Student: The target is a DUF192 domain-containing protein from the Microgenomates group.

Target sequence: MGRETSVVRVGQKVIEVEVARTQQEHERGLSKRMKLPPENGMFFVFTDRGQYSFWMKDMMFPLDFIWIDGDKVVEITQDVPFPETGKNITTVTPAMPIDKVIEVNGGFINSANIHIGDKFEVLN

Starting nanobody, numbered sequentially: EVQLVESGGGLVQAGGSLRLSCAASGSISSKYWMGWYRQAPGKQRVVVASIFSDGETDYSNSVKGRFTISRDNAKNTVYLQMNSLKPEDTAVYYCWLMRNGGPDYWGQGTQVTVSS

In silico complex, binder last:
């Protein structure tokens, strides 16, 4: 039941991540979590390069998305709202093919100074 | 893989009703959205209505009060009851399914034509 963890670097920023590799882990994501610590994220890894949709269903805080192809950030999506009672559920889909994505707290991309083209690497 | 099979489109006079169906088969998870997009001639594909696997629904403003989405959990099938149809509802209606962190799936589309 323990979730795989790792440490990654995006540009200059180190992020502690839980790793989602399987379809079941992808579908669960960060849903129903009350919060995510500031320097933490969820790292989704896909076997095949493609365009993968994500939703904010059952999320309780806003997210930023860092879309990665190989070892580079190819797209970012910022400040995706979480659903409040009576509000529509937001979904996001990258415009670029990707093989990894990192979900972090809304506002993280700006505060960490992350840009398209930044290098991505797994530290351990 | 997921396969989506649509049915129920056709020609109807303004003020009339149609019921669309979409059955999902294949490797379907326990959590998913299914629903309908439509594409009118010369326009972009836009969302009409969706329903989550637990029954939660969402509607575009243009169809609220006229269209009802529902599902049969046992059959992984969704229905779109379209009442009080208007000529501006004329479009190809596409069934669609998504899972978090998965590829989207689309049906082949079914034509709905509303004559005045």
């Amino acid at each position: 039941m323990g979730r795989e963890t790792s440490v990654v670097r995006v540009g200059q920023k180190v992020i502690e991540v839980e790793v989602a590799r399987t379809q079941q882990e992808h579908e669960r994501g960060l849903s129903k979590r009350m919060k995510l610590p500031p320097e933490n994220g969820m790292f989704f890894v896909f076997t095949d390069r493609g365009q993968y949709s994500f939703w904010m269903k059952d999320m309780m805080f806003p997210l930023d998305f860092i879309w990665i192809d190989g070892d580079k950030v190819v797209e970012i999506t910022q400040d995706v709202p979480f659903p409040e009672t009576g509000k529509n559920i937001t979904t996001v889909t990258p415009a670029m093919p990707i093989d990894k994505v990192i979900e972090v707290n809304g506002g993280f991309i700006n505060s960490a100074n992350i840009h398209i083209g930044d290098k991505f690497e797994v530290l351990n | 893989e997921v396969q989506l099979v649509e049915s129920g489109g056709g020609l109807v006079q303004a003020g009339g009703s149609l019921r669309l169906s979409c059955a999902a088969s294949g490797s379907i998870s326990s959590k998913y959205w299914m629903g309908w997009y439509r594409q009118a001639p010369g326009k972009q594909r836009v969302v009409v209505a969706s329903i989550f696997s637990d029954g939660e629904t969402d509607y575009s403003n243009s169809v609220k009060g006229r269209f009802t989405i529902s599902r049969d959990n046992a059959k992984n099938t969704v229905y779109l009851q379209m009442n009080s149809l208007k000529p501006e509802d004329t479009a190809v209606y596409y069934c669609w399914l998504m899972r978090n962190g998965g590829p989207d799936y689309w049906g082949q589309g079914t034509q709905v034509t509303v004559s005045s």

Every structure and every rise or fall in binding here is a computed prediction, unconfirmed by measurement.

The first mutant puts tyrosine in place of Asp58, a CDR2 residue that rests against the target's Asn88. What happens?

Tutor: Predicted affinity increases, and this becomes the running best. Tyr58 keeps the Asn88 contact and also reaches the target's Lys87, so the ring probably helps by covering more of that loop.

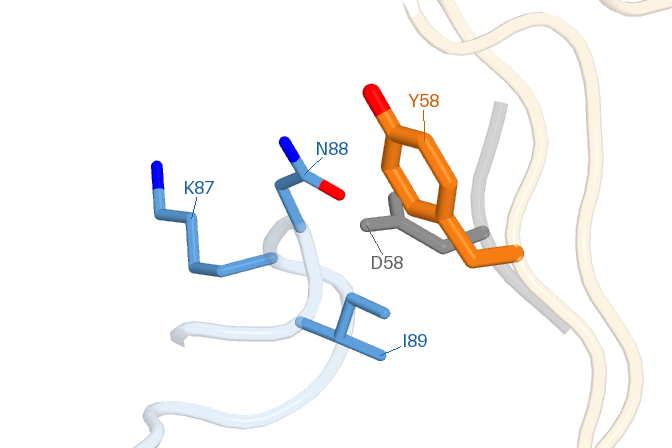
Tyrosine in place of Asp58 beside target Lys87, Asn88 and Ile89, with the old side chain gray, the new one orange and the target blue. Each close-up shows one of several predicted models, with close polar atoms joined by dashes; a bond that most other predictions lack is treated as absent in the text.

Student: Next come isoleucine in place of Glu56, which forms a salt bridge with the target's Lys57, and alanine in place of Gly102 in CDR3, whose backbone hydrogen-bonds to that of the target's Ser53.

Tutor: Predicted affinity is far lower, and no reliable pose emerges. Losing the charge pair or disturbing the CDR3 backbone could be responsible, but this mutant cannot separate them.

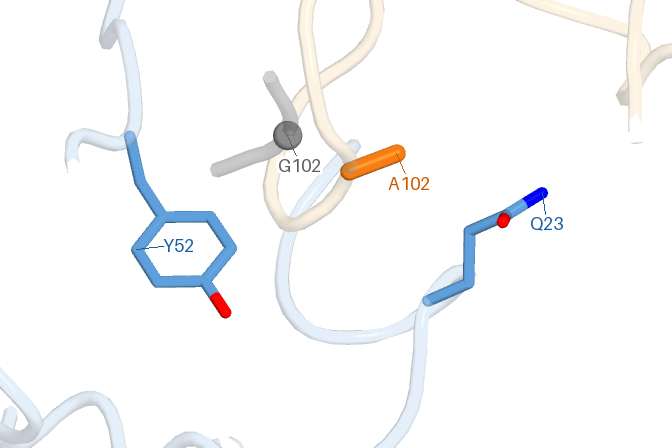
Alanine in place of Gly102, laid onto the earlier design's pose near target Gln23 and Tyr52.

Student: What about histidine in place of Asn100? This CDR3 asparagine hydrogen-bonds to the backbone of the target's His26 and Trp55, and lies against Glu27, Phe54 and Trp55.

Tutor: The modelled interaction gets weaker. His100 keeps both hydrogen bonds and trades the target's Glu27 for Phe44, an exchange that does not clearly explain the loss.

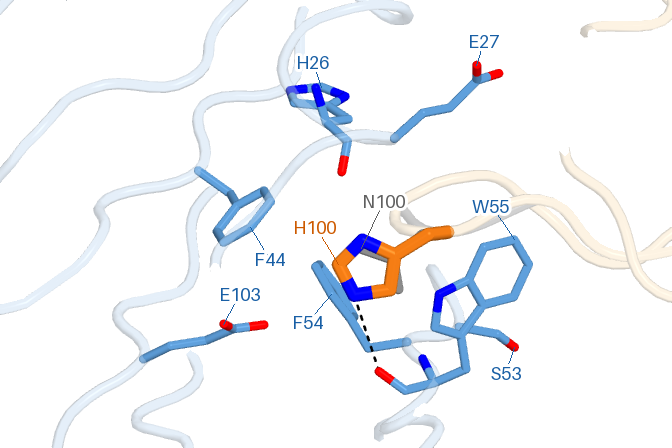
Histidine in place of Asn100 among target His26, Glu27, Phe44, Phe54 and Trp55.

Student: And aspartate in place of Asn100, starting from those same contacts?

Tutor: Predicted affinity decreases sharply, and the binder's placement becomes uncertain. Aspartate has asparagine's shape but cannot donate a side-chain hydrogen bond, and its negative charge probably sits badly beside the target's Glu27 and aromatic rings.

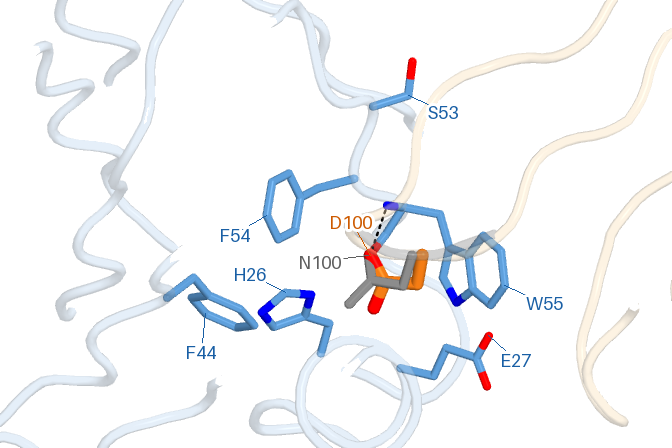
Aspartate in place of Asn100 near target His26, Glu27, Phe54 and Trp55.

Student: Now take tryptophan in place of Ser29, a CDR1 residue hydrogen-bonded to the target's Glu27, with leucine in place of Gly102, the backbone partner of the target's Ser53.

Tutor: The modelled interaction gets much weaker, with no trustworthy pose to inspect. Tryptophan removes a small hydroxyl donor and leucine adds a greasy branch near polar residues, so either might be at fault.

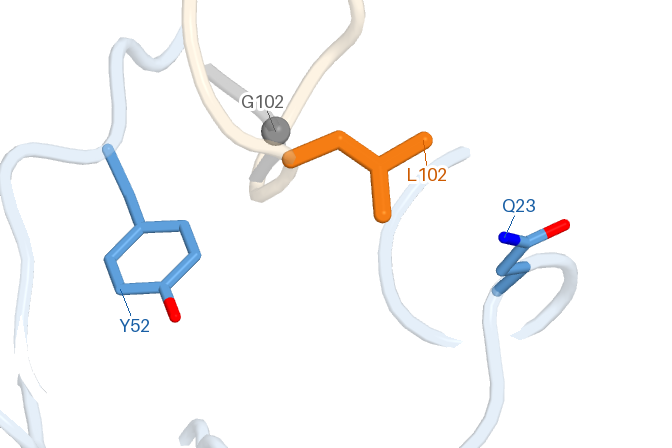
Leucine in place of Gly102 near target Gln23 and Tyr52.

Student: Asp104 in CDR3 hydrogen-bonds to the target's Ser53. How does leucine in place of Asp104 fare?

Tutor: Predicted affinity is lower. Leu104 only grazes Ser53. Elsewhere, binder Trp33 trades the target's Lys57 for Thr91, and binder Phe52 reaches Ile89. The likely cost is the hydrogen bond, which a hydrocarbon side chain cannot make.

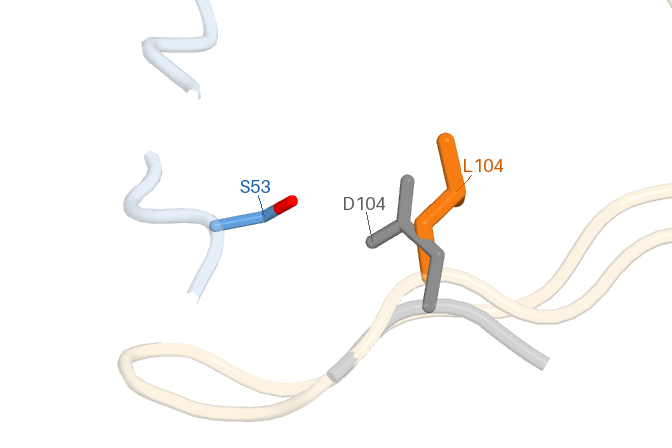
Leucine in place of Asp104 beside target Ser53.

Student: Gly101 in CDR3 also pairs its backbone with that of the target's Ser53. What does asparagine in place of Gly101 do?

Tutor: It leaves predicted affinity far lower and the pose unresolved. The loop runs close to the target's Phe44, Phe46 and Phe54 here, so there may be no room for a side chain, or the turn may need glycine's unusual backbone angles.

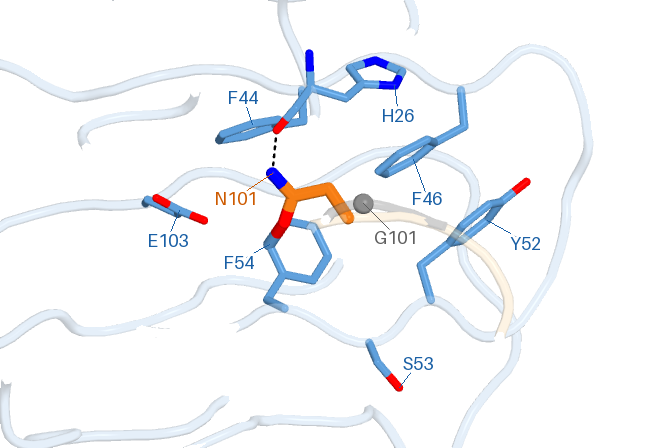
Asparagine in place of Gly101 among target His26, Phe44, Phe46, Ser53, Phe54 and Glu103.

Student: The next mutant has valine in place of Trp33 in CDR1 and asparagine in place of Phe52 in CDR2. Both old rings touch the target's Trp55 and Lys57, and Trp33 also touches Ile89.

Tutor: The modelled interaction gets weaker. Each new residue contacts only Trp55. CDR3 gains hydrogen bonds to the target's His26 and Glu27 but loses the one from Gly102 to Ser53, and binder Met98 and Tyr58 each lose a contact. Shrinking both rings together probably leaves too little packing.

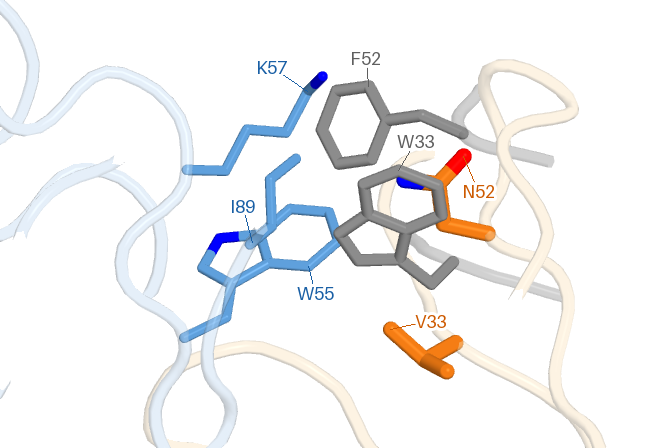
Valine in place of Trp33 and asparagine in place of Phe52, near target Trp55, Lys57 and Ile89.

Student: Consider asparagine in place of Lys31, which leans on the target's Trp55 from CDR1, plus threonine in place of Asn100, which bonds to the target's backbone at His26 and Trp55.

Tutor: Predicted affinity decreases. Asn31 leaves Trp55 to hydrogen-bond with the target's Glu27. Thr100 keeps the Trp55 bond and gains a backbone bond to the target's Gln23, but loses His26. Either lost contact could matter.

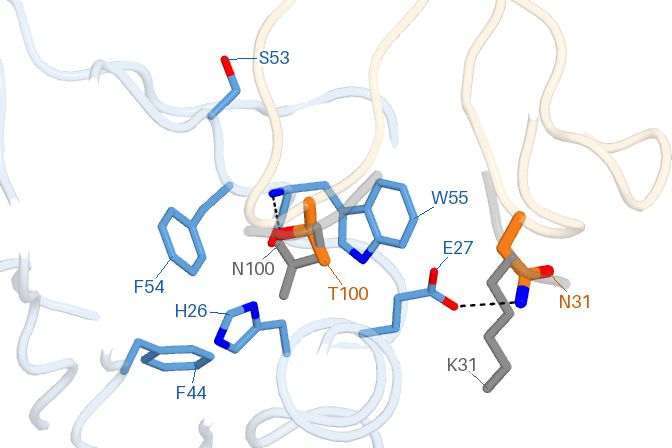
Threonine in place of Asn100 and asparagine in place of Lys31, near target His26, Glu27, Phe54 and Trp55.

Student: What of phenylalanine in place of Trp96, which touches the target's Ile89 from CDR3, with histidine in place of Gly102, bonded through its backbone to the target's Ser53?

Tutor: Predicted affinity is about the same, so the running best stands. Phe96 makes no lasting contact, while His102 keeps the Ser53 bond, touches the target's Gln23 and hydrogen-bonds to Glu27. Packing also shifts around binder Lys31, Trp33 and Phe52. Gains and losses may cancel, but position 102 can evidently hold a side chain.

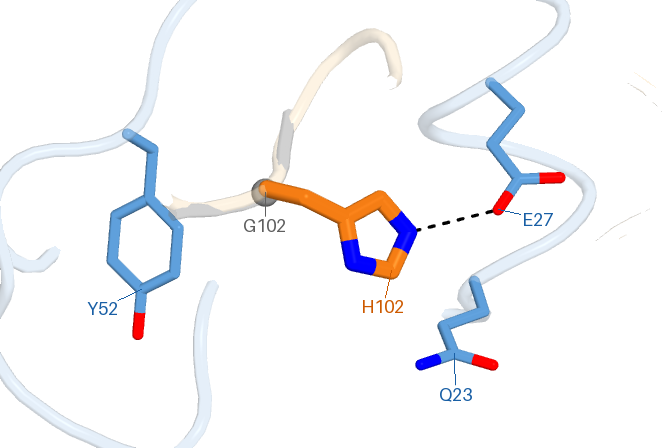
Histidine in place of Gly102 near target Gln23, Glu27 and Tyr52.

Student: Met98 in CDR3 lies across the target's Ser53, Phe54, Trp55 and Thr91. What follows from leucine in place of Met98?

Tutor: Predicted affinity is lower. Leu98 keeps Ser53 and Thr91 but loses both aromatic residues. Methionine's longer, flexible chain probably reaches where branched leucine cannot.

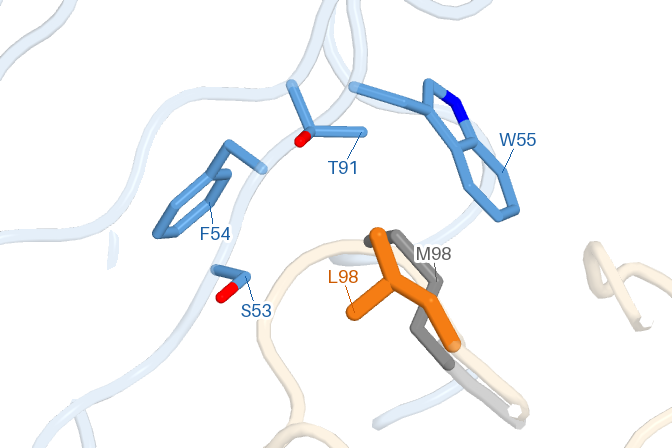
Leucine in place of Met98 beside target Ser53, Phe54, Trp55 and Thr91.

Student: Next is leucine in place of Trp33, which touches the target's Trp55, Lys57 and Ile89, combined with histidine in place of Asn100, the residue bonded to the target's His26 and Trp55.

Tutor: The modelled interaction gets much stronger, and both edits enter the running best. Leu33 touches only Trp55, while His100 keeps both bonds and again reaches the target's Phe44. Binder Phe52 gains Ile89, and Tyr58 loses Lys87. Histidine alone was unfavorable, which points to leucine or the combination. Perhaps a smaller residue at 33 lets Phe52 settle against the target.

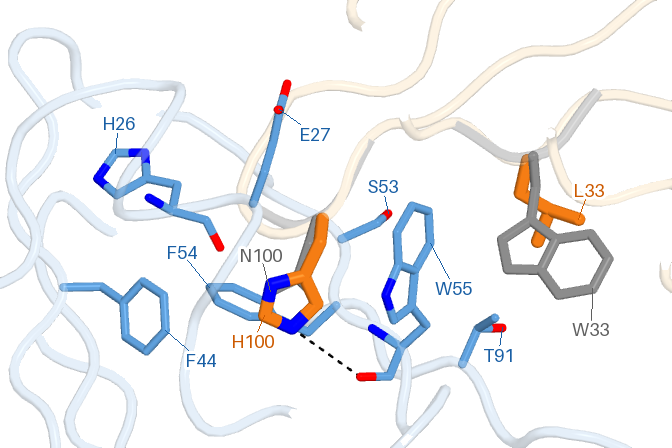
Histidine in place of Asn100 and leucine in place of Trp33, near target His26, Phe44, Phe54, Trp55 and Thr91.

Student: From there, what about phenylalanine in place of Lys31, which now just brushes the target's Trp55, and asparagine in place of Tyr58, which rests on the target's Asn88?

Tutor: Predicted affinity increases, making this the running best. Phe31 packs against the target's Trp55 and Lys57. Asn58 keeps Asn88 and hydrogen-bonds to the backbone of Ile89, while binder Tyr59 adds a backbone bond to Asn88. Both the aromatic packing and the new bonds plausibly help, though their shares are unknown.

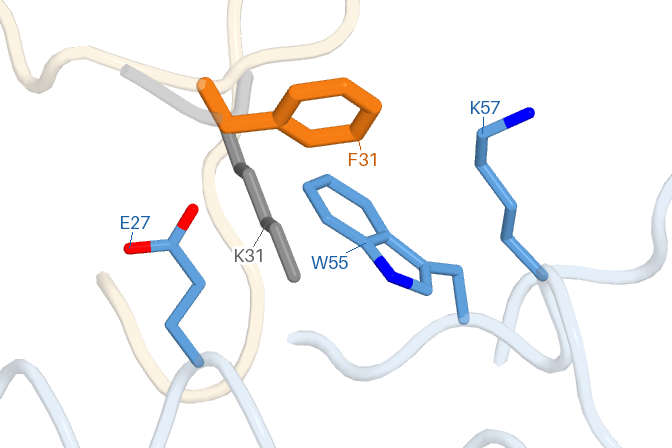
Phenylalanine in place of Lys31 near target Glu27, Trp55 and Lys57.

Student: Then we have leucine in place of Phe52, which covers the target's Trp55, Lys57 and Ile89, and lysine in place of Asn58, the partner of the target's Asn88 and Ile89.

Tutor: Predicted affinity decreases steeply, and no dependable pose remains. Leucine lacks the ring's broad face, and lysine may forfeit the Ile89 bond while bringing positive charge near the target's lysines. Neither can be singled out.

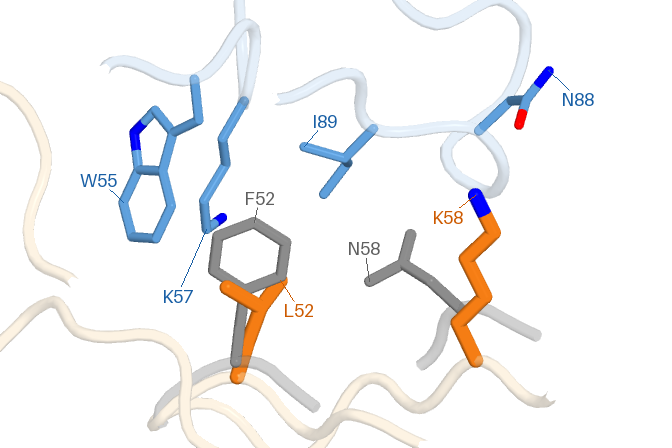
Leucine in place of Phe52 and lysine in place of Asn58, near target Trp55, Lys57, Asn88 and Ile89.

Student: What about isoleucine in place of Glu56 on its own? The glutamate pairs with the target's Lys57 and now touches Ile89 too.

Tutor: The modelled interaction hardly changes, and Glu56 stays. Ile56 makes only glancing contact with either residue, so the salt bridge seems dispensable, perhaps because binder Asp54 also pairs with Lys57. That casts suspicion on Ala102 in the earlier double mutant, although the background differs.

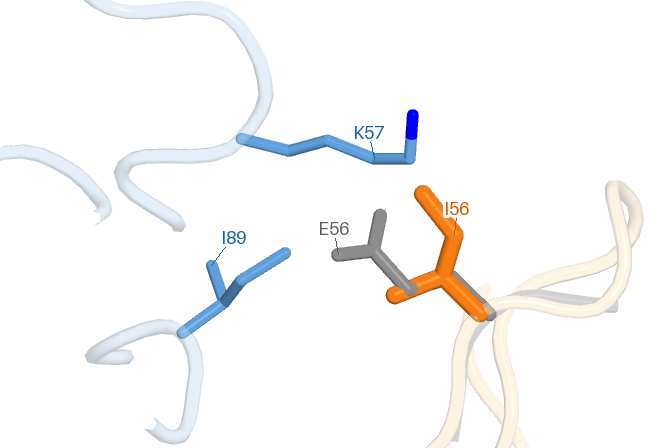
Isoleucine in place of Glu56 beside target Lys57 and Ile89.

Student: Suppose we put asparagine in place of His100, which bonds to the target's His26 and Trp55 and packs with Phe44, Phe54 and Trp55.

Tutor: Predicted affinity is essentially unchanged, and His100 stays. Asn100 keeps both bonds, swaps the target's Phe44 for Glu27 and adds a backbone bond to Gln23. Either residue serves here, which suggests that Leu33 supplied most of the earlier large gain.

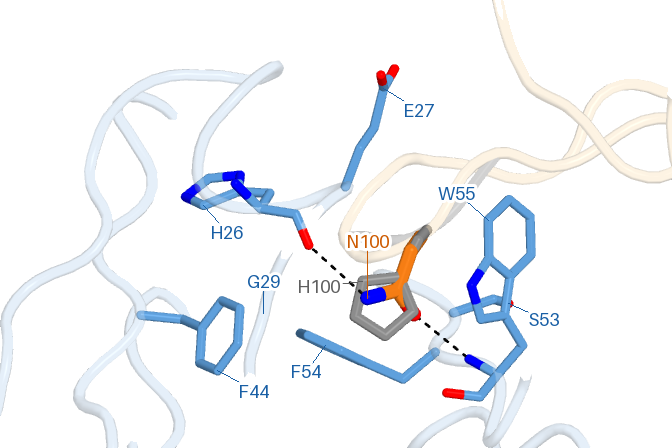
Asparagine in place of His100 among target His26, Glu27, Phe44, Phe54 and Trp55.

Student: And histidine in place of Phe52, the ring against the target's Trp55, Lys57 and Ile89?

Tutor: Predicted affinity is far lower. His52 still touches Trp55 and Lys57 but loses Ile89. A smaller, more polar ring probably suits this greasy patch poorly, consistent with the losses in the mutants carrying Asn52 or Leu52.

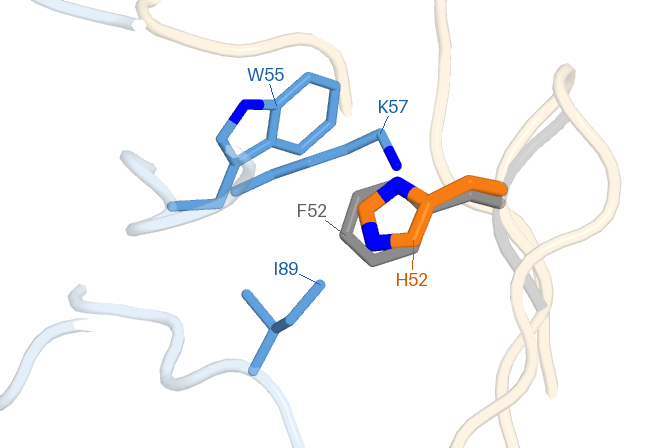
Histidine in place of Phe52 near target Trp55, Lys57 and Ile89.

Student: What about histidine in place of Phe31, which packs with the target's Trp55 and Lys57, alongside tyrosine in place of Gly102, the backbone partner of the target's Ser53?

Tutor: The modelled interaction gets weaker. His31 only skims the target's Glu27 and Trp55, while Tyr102 keeps the Ser53 bond and touches Gln23. Lost packing at 31 is a plausible cause, though tyrosine may contribute.

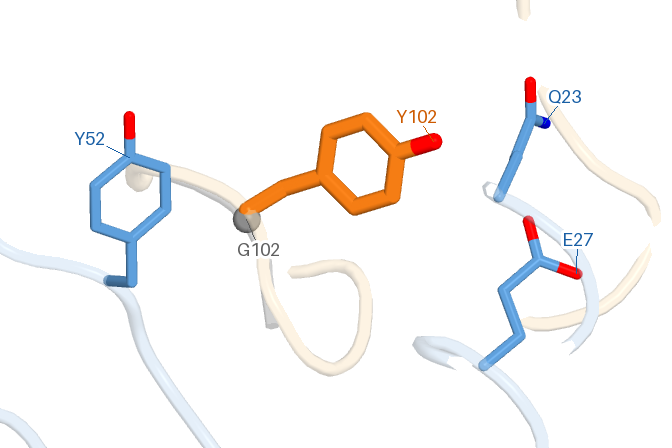
Tyrosine in place of Gly102 near target Gln23, Glu27 and Tyr52.

Student: Which design is best overall?

Tutor: The one carrying Phe31, Leu33, Asn58 and His100. Its predicted affinity is far higher than the starting nanobody's, and its interface is modelled with confidence.

Final sequence: EVQLVESGGGLVQAGGSLRLSCAASGSISSFYLMGWYRQAPGKQRVVVASIFSDGETNYSNSVKGRFTISRDNAKNTVYLQMNSLKPEDTAVYYCWLMRHGGPDYWGQGTQVTVSS

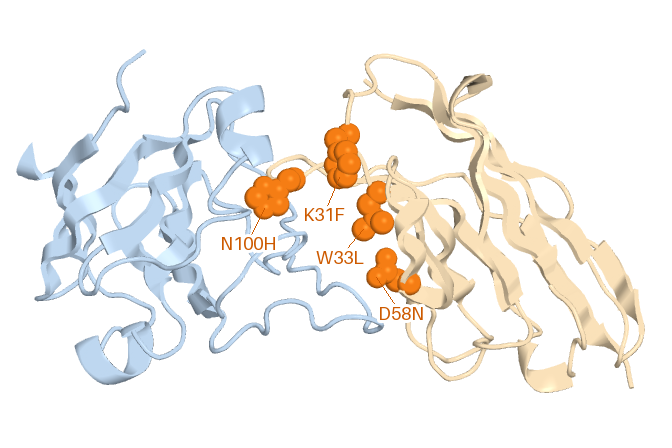
The whole final complex, with the target pale blue, the binder pale orange and side chains that differ from the start as orange spheres.

Student: So what does this target want from a binder?

Tutor: The predictions favor hydrophobic cover around the target's Trp55, with phenylalanine at binder positions 31 and 52, a mid-sized leucine at 33 and flexible methionine at 98. Along the target's Ser53, they favor backbone pairing through 101 and 102, with glycine at 101 and a hydrogen-bonding aspartate at 104. Position 100 suits histidine or asparagine, bonded to the target's backbone at His26 and Trp55, and Asn58 secures the target's Asn88 and Ile89. Binder Asp54 pairs with the target's Lys57 but is untested, while Glu56 appears replaceable.

They disfavor negative charge at 100, asparagine at 101, a smaller or more polar residue at 52, and leucine at 98 or 104. Alanine and leucine at 102 are suspect too, though each appears only alongside another edit.